Designing an antibody against ribosomal protein bS16

The target is bS16, a bacterial protein of the small ribosomal subunit. The binder is an antibody Fv, made of a heavy-chain and a light-chain variable domain.

Target sequence: MMLKIRLTRIGKRNDPVYRVVVAEDSTKPKGSVVEVLGFWHPRPNLIKINKNSILAWQKKGAEVTPAVKRLLEAKN

Starting design: VH: QVKLQQSGAEFVKAGASVKLSCKTSGYINDNRSIHWVKQSPGQGLEWIGEIYLGNGNTNYNQKFKGKATLTVDKSSSTAYMHLNSLTSEDSAVYYCTSLTFGGSSWGQGTTVTVSS VL: DIELTQSPLSLPVSLGDQASISCTSSQSLLDEDGLQVLHWYLQKPGQSPKLLIYTASYQASGVPDRFSGSGSGTDFTLKISRVEAADLGIYFCSQDLKKPITFGGGTKLEIK

Predicted starting complex, target first:
Amino acid sequence: MMLKIRLTRIGKRNDPVYRVVVAEDSTKPKGSVVEVLGFWHPRPNLIKINKNSILAWQKKGAEVTPAVKRLLEAKN
Amino acid sequence: QVKLQQSGAEFVKAGASVKLSCKTSGYINDNRSIHWVKQSPGQGLEWIGEIYLGNGNTNYNQKFKGKATLTVDKSSSTAYMHLNSLTSEDSAVYYCTSLTFGGSSWGQGTTVTVSS
Amino acid sequence: DIELTQSPLSLPVSLGDQASISCTSSQSLLDEDGLQVLHWYLQKPGQSPKLLIYTASYQASGVPDRFSGSGSGTDFTLKISRVEAADLGIYFCSQDLKKPITFGGGTKLEIK
Repeated sequence: MMLKIRLTRIGKRNDPVYRVVVAEDSTKPKGSVVEVLGFWHPRPNLIKINKNSILAWQKKGAEVTPAVKRLLEAKN
Repeated sequence: QVKLQQSGAEFVKAGASVKLSCKTSGYINDNRSIHWVKQSPGQGLEWIGEIYLGNGNTNYNQKFKGKATLTVDKSSSTAYMHLNSLTSEDSAVYYCTSLTFGGSSWGQGTTVTVSS
Repeated sequence: DIELTQSPLSLPVSLGDQASISCTSSQSLLDEDGLQVLHWYLQKPGQSPKLLIYTASYQASGVPDRFSGSGSGTDFTLKISRVEAADLGIYFCSQDLKKPITFGGGTKLEIK
């Protein structure tokens, strides 16, 4: 069983919000969430993520999707 | 709010090498990568590769493997691109850039002119 | 490599006109998180490219409301509702879904 750090979409169809989550790779986008690590609201470009928690999960073998990697690069 | 300052124009002979620099300022982030882009005369943009400031890891466009070598000096927050065995086809403007969601920062570009 | 084809190559306009620029990708640009990984840049004469629109439809910081992006999968559009002199230059689409990162060939927005 592989863990991923990925986005799950919430919010309105025309105003999405994404949660950054640790989840099982084989689950539906919103299933089996182990932990919520932050969010991204694209319209105002608001990024609130816990970088230390992401790093800790990566050290435990969780894989980060390309989109989450781009959020980590943007946050500071 | 990252600023990228590139080194000055280079006028070099065919067969020579050149080392271009890209000094970063503002926020330093281990996840930050610096990308290099070639702009050929007449507008074409080609991605050369990227290097991560924190650990020096690189990804190259296959086309530029063997031509370009990317390095970083973390203590000075400076990325470098070494171009070897220059030909007239290497004459171009070279940009360094930080590509992030919601924003990008591009250096001012470095013109390389290769003469025979 | 993912190829990006822009249309038109040159777009002459009068100030105040609406402009529309197309970018077509050889592969879908939808990523595993549901984002459309296509971006739009403007390069004014003598300047570096500047980001206008990211992930198909979101304005970059400081970009005027008259710029809008749309599209999904392989077909994307940039619209400018009221062209101003400051909008003239070359527009590029770009994808970074897969490496190598690739760019469209450009569309020159110019005065009639």

The site on the target spans a helical stretch from P66 to E73, a second helix bearing K51, I54, L55 and Q58, and strand residues including K4, R6, Y18 and W40. Numbering runs sequentially along each chain, without an antibody numbering scheme.

All structures and binding effects here are computed, and none has been tested by experiment. Each variant is built from and compared with the incumbent, the best design so far.

1. What does light-chain E32R/D96T do? E32, in CDR-L1, forms a salt bridge with target K4, hydrogen-bonds to R6 through its backbone and rests against T65. D96, in CDR-L3, pairs with target R70. Prediction: the variant binds far more weakly. The model cannot place it reliably. Removing two acids that face basic residues, and making one of them positive, probably spoils the charge match, though the two effects cannot be separated.

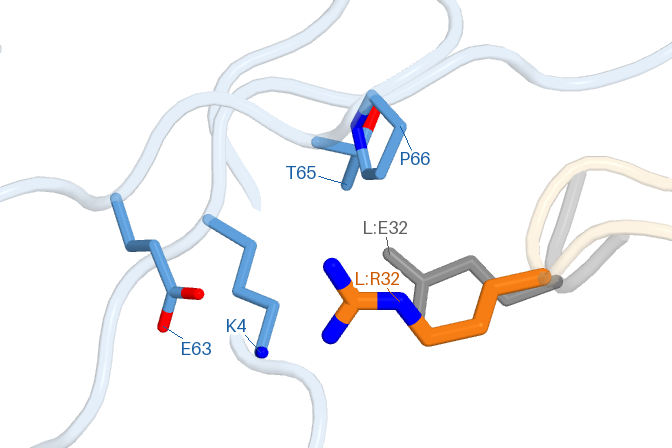
Light-chain E32R near target K4, E63, T65 and P66, with the old side chain gray, the new one orange and target residues blue. The close-ups each come from a single predicted structure, whose polar contacts are dashed; the text counts only contacts that most of the models share.

2. What about heavy-chain N31A with light-chain E32L? N31, in CDR-H1, lies against target L72, and E32 is the partner of target K4. Prediction: binding is severely impaired. No dependable arrangement emerges. Leucine cannot form a salt bridge, and alanine offers L72 less surface, so either could contribute.

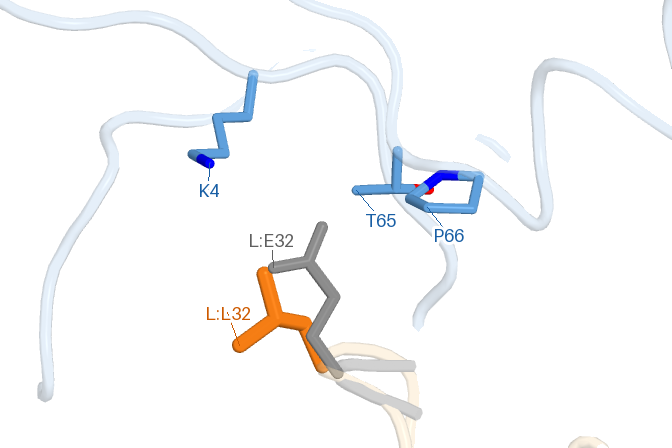
Light-chain E32L beside target K4, T65 and P66.

3. How does light-chain Y54I/D96E fare? Framework residue Y54 packs against target W40 and hydrogen-bonds to N45 and the P42 backbone, while D96 pairs with R70. Prediction: the modelled interface deteriorates. I54 only grazes W40 and has no hydroxyl for hydrogen bonding, and E96 hardly reaches R70. Light-chain D31 picks up a salt bridge to R70, but apparently that does not cover the losses.

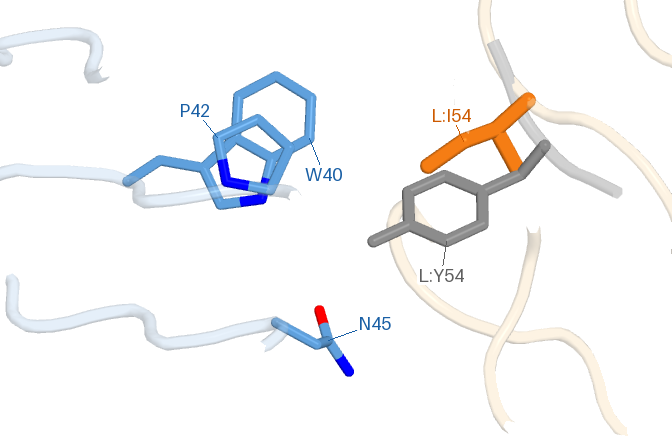
Light-chain Y54I with target W40, P42 and N45.

4. What happens with heavy-chain R32D alone? This CDR-H1 arginine makes only glancing contact with target E73. Prediction: the mutation is strongly deleterious. The complex has no trustworthy model. So faint a contact explains little, but an acid near E73 may be repelled, or aspartate may disturb the loop.

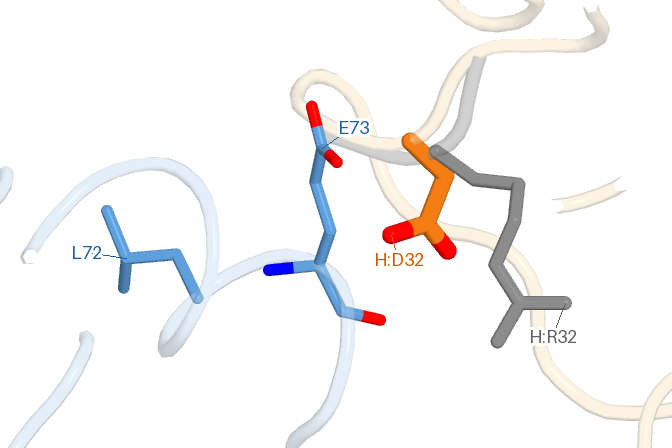
Heavy-chain R32D, overlaid on the earlier design's pose, near target L72 and E73.

5. What is the effect of heavy-chain Y52I/F101Y? Y52, in CDR-H2, packs against target K69 and hydrogen-bonds to it. F101, in CDR-H3, nestles against W40, R70 and L71. Prediction: binding is about unchanged, and the incumbent stays. I52 makes no lasting contact, while Y101 keeps those three neighbours and adds a backbone hydrogen bond to N45. The Y52 contacts may be dispensable, or the changes may offset each other.

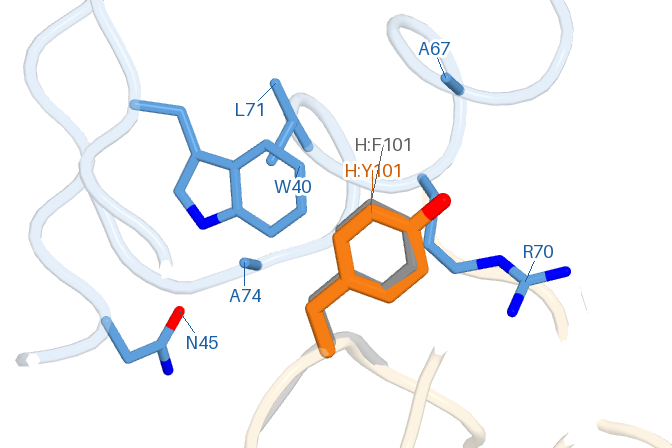
Heavy-chain F101Y among target W40, N45, A67, R70, L71 and A74.

6. Where does heavy-chain N31W/T100P lead? N31 touches only target L72, and T100, in CDR-H3, lies against E73 and A74. Prediction: the pair is roughly neutral and is not kept. W31 spreads across target K51, I54, L55, L72 and E73, whereas P100 just brushes A74. Among other shifts, heavy-chain Y52 leaves K69, and light-chain D31 replaces D96 as the partner of R70. A gain from tryptophan may be cancelled by a cost from proline.

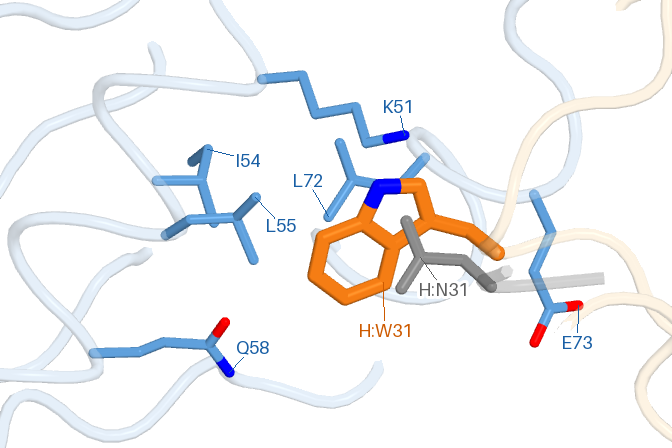
Heavy-chain N31W with target K51, I54, L55, Q58, L72 and E73.

7. What does heavy-chain F101Y do by itself? The phenylalanine sits against target W40, R70 and L71. Prediction: the variant binds more weakly. Tyrosine touches the same residues, so the contacts do not explain the drop. Its hydroxyl may be awkward in these largely nonpolar surroundings. The N45 bond of variant 5 is absent here, which could be why the outcomes differ.

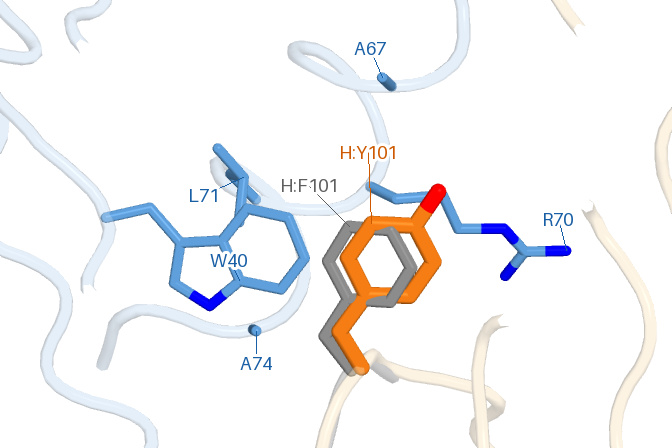
Heavy-chain F101Y beside target W40, A67, R70, L71 and A74.

8. How about heavy-chain S33A with light-chain Y58E? S33, in CDR-H1, scarcely meets target E73, and Y58, in CDR-L2, rests on P42. Prediction: the effect is about neutral, leaving the incumbent in place. Both new residues keep the old contacts, although heavy-chain Y52 loses hold of K69. Neither original side chain seems essential in this design.

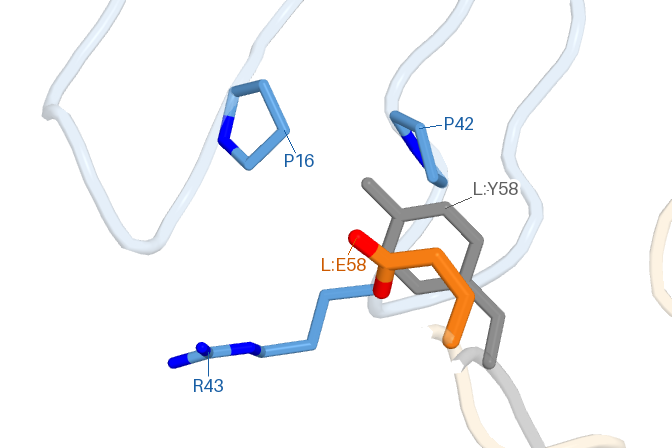
Light-chain Y58E near target P16, P42 and R43.

9. What follows from heavy-chain N31I with light-chain D33A? N31 contacts target L72. D33, in CDR-L1, forms a salt bridge with R6, hydrogen-bonds to T65 and the L7 backbone, and packs against L7, T65 and A67. Prediction: binding is greatly impaired. The model settles on no convincing placement. Alanine can supply none of those polar bonds, making it the likelier cause, though I31 is not tested alone.

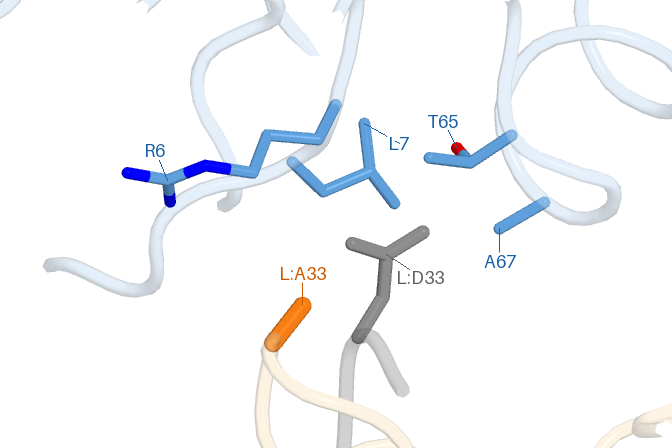
Light-chain D33A with target R6, L7, T65 and A67.

10. What does heavy-chain N31W/R32L do? N31 leans on target L72, and R32 is at the edge of contact with E73. Prediction: the modelled interface improves, and this variant becomes the incumbent. W31 covers target K51, I54, L55 and L72, hydrogen-bonds to Q58 and bonds to K69 through its backbone. L32 packs against E73, while heavy-chain S33 gains hydrogen bonds to K69 and E73. A few contacts elsewhere lapse. The large ring plausibly buries nonpolar surface on both helices, but the credit belongs to the pair.

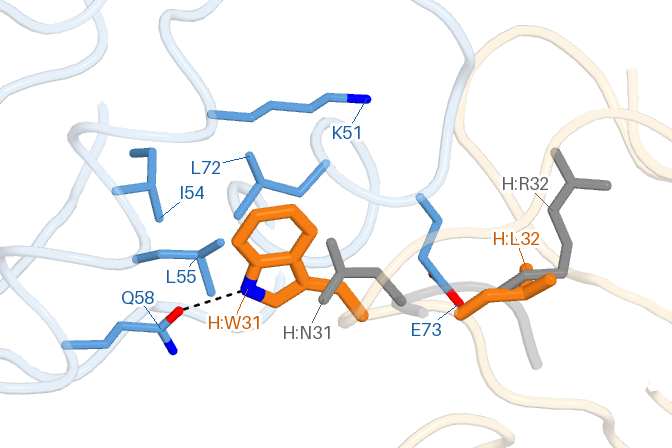
Heavy-chain N31W/R32L with target K51, I54, L55, Q58, L72 and E73.

11. How does the new incumbent respond to heavy-chain Y27Q/F101E? Y27, in CDR-H1, hydrogen-bonds to target K51 and lies against A74 and K75. F101 now contacts A67 as well as W40, R70 and L71. Prediction: the variant binds much more weakly. Its position on the target is uncertain. Two aromatic rings are gone, and burying a charge beside W40 and L71 is probably costly, even with R70 nearby.

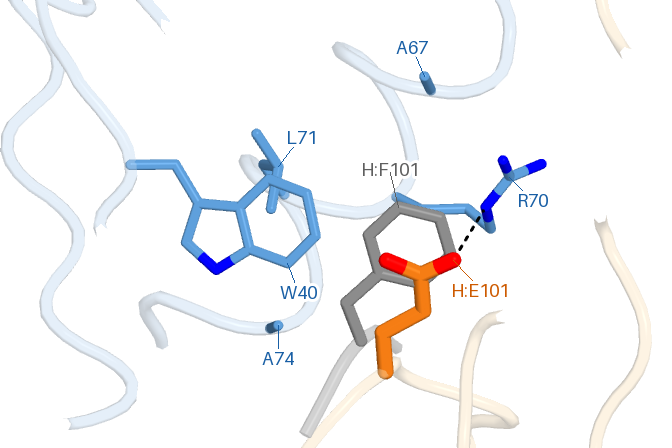
Heavy-chain F101E among target W40, A67, R70, L71 and A74.

12. And heavy-chain F101N with light-chain D33S? F101 occupies the patch around target W40 and L71, and D33 ties together R6, L7 and T65. Prediction: the combination is highly deleterious. No credible complex is found. Asparagine lacks the ring's nonpolar surface and serine lacks the charge to pair with R6, so either loss might suffice.

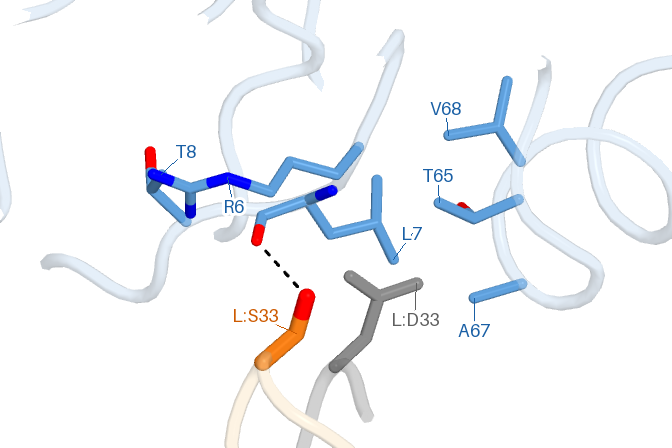
Light-chain D33S near target R6, L7, T8, T65, A67 and V68.

13. What does heavy-chain T100P do on its own? In the incumbent, T100 packs against target E73. Prediction: the modelled interface deteriorates sharply. The antibody can no longer be positioned with confidence. Proline restricts the backbone and may misalign neighbouring F101. That fits a hidden cost in variant 6, although the milder result there suggests that context matters.

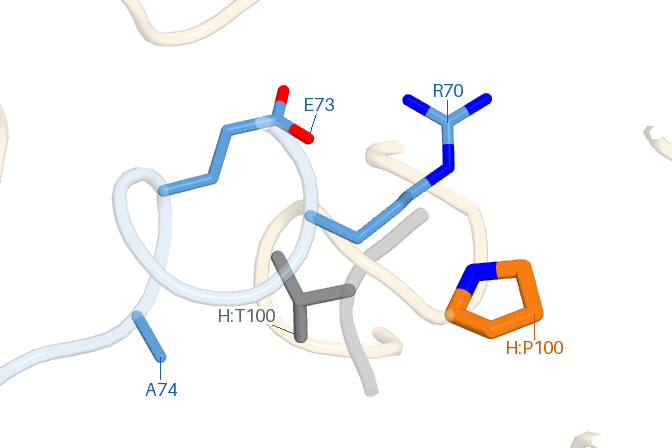
Heavy-chain T100P, overlaid on the earlier design's pose, beside target R70, E73 and A74.

14. What about heavy-chain T100E? Again the threonine's contact is target E73. Prediction: the variant binds more tightly and takes over as the incumbent. E100 packs against both E73 and A74. Heavy-chain L99 now touches R70, F101 forms a backbone-to-backbone hydrogen bond with R70, and light-chain Y54 bonds to N45, while heavy-chain Y27 leaves A74. No new salt bridge appears, and an acid beside E73 is an unexpected fit, so the benefit may come from better seating of CDR-H3.

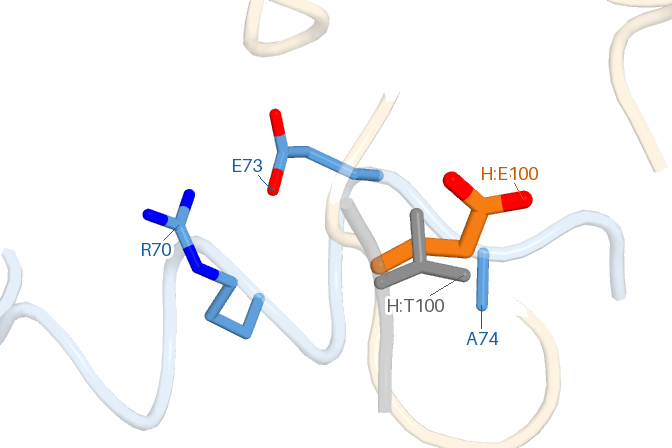
Heavy-chain T100E beside target R70, E73 and A74.

15. What comes of heavy-chain S33D/F101L? S33 hydrogen-bonds to target K69 and E73. F101 contacts W40, A67, R70 and L71 and has its backbone bond to R70. Prediction: binding is heavily impaired. D33 gains a salt bridge to K69 but sits close to the like charge of E73. L101 loses A67 and the backbone bond, and heavy-chain D30, L32 and Y52 also shed contacts. Repulsion and looser packing could both play a part.

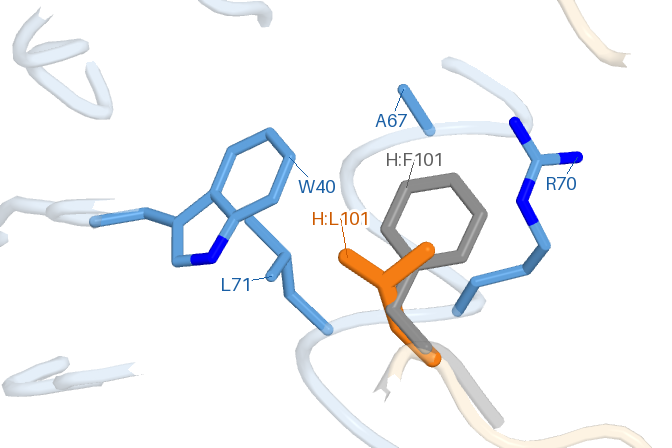
Heavy-chain F101L with target W40, A67, R70 and L71.

16. How does light-chain D96E fare alone? D96 forms a salt bridge with target R70. Prediction: the mutation is deleterious. The salt bridge survives, but heavy-chain F101 loses its backbone bond to R70, and the contact with A74 passes from heavy-chain E100 to Y27. The longer acid may nudge R70 out of place. Together with variant 3, this suggests that length matters as well as charge.

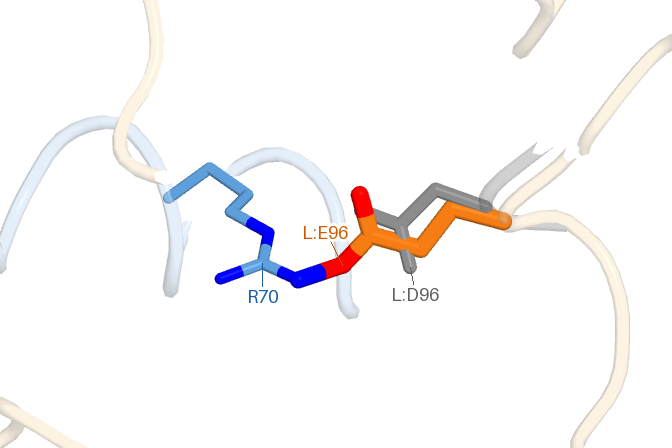
Light-chain D96E and target R70.

17. What does heavy-chain F101L do alone? The ring touches target W40, A67, R70 and L71, and its backbone bonds to R70. Prediction: the variant binds far more weakly. Leucine again gives up A67 and the backbone bond, while heavy-chain W31 loses contacts with I54 and K69, and D30 leaves L55. This mutation could therefore account for variant 15 by itself. Being hydrophobic seems insufficient here without the broad, flat ring.

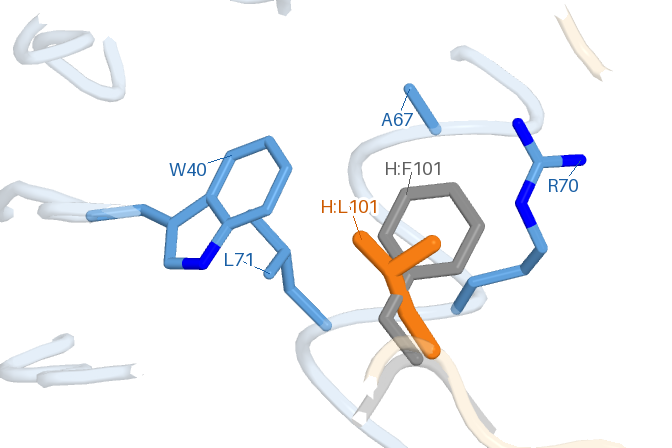
Heavy-chain F101L against target W40, A67, R70 and L71.

The best design overall is variant 14, carrying heavy-chain N31W/R32L/T100E and an unchanged light chain. It is predicted to bind much more tightly than the starting design, with a confidently modelled interface.

Final design: VH: QVKLQQSGAEFVKAGASVKLSCKTSGYINDWLSIHWVKQSPGQGLEWIGEIYLGNGNTNYNQKFKGKATLTVDKSSSTAYMHLNSLTSEDSAVYYCTSLEFGGSSWGQGTTVTVSS VL: DIELTQSPLSLPVSLGDQASISCTSSQSLLDEDGLQVLHWYLQKPGQSPKLLIYTASYQASGVPDRFSGSGSGTDFTLKISRVEAADLGIYFCSQDLKKPITFGGGTKLEIK

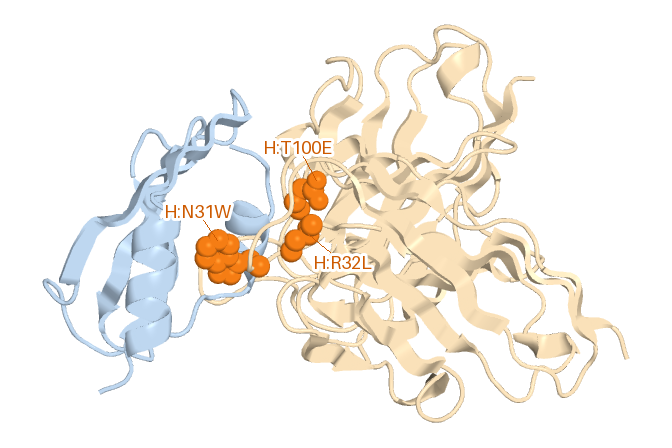
The whole final complex, with the target pale blue, the binder pale orange and the side chains that differ from the start as orange spheres.

What does this target want from a binder? The predictions favor two nonpolar anchors. One is phenylalanine at heavy-chain 101, against target W40, A67, R70 and L71, where even tyrosine or leucine alone falls short. The other is tryptophan at heavy-chain 31, spanning target K51, I54, L55, Q58 and L72, and favored together with leucine at 32. Glutamate at heavy-chain 100 appears to help seat CDR-H3.

On the light chain, the predictions favor keeping acids opposite the target's basic residues: E32 for K4, D33 for R6 and the short D96 for R70. Y54 against target W40 and N45 also looks worth keeping, although the evidence for E32, D33 and Y54 comes only from paired mutations. The models argue against removing those acids or lengthening D96, and against aspartate at heavy-chain 32, proline at 100 and smaller or polar residues at 101.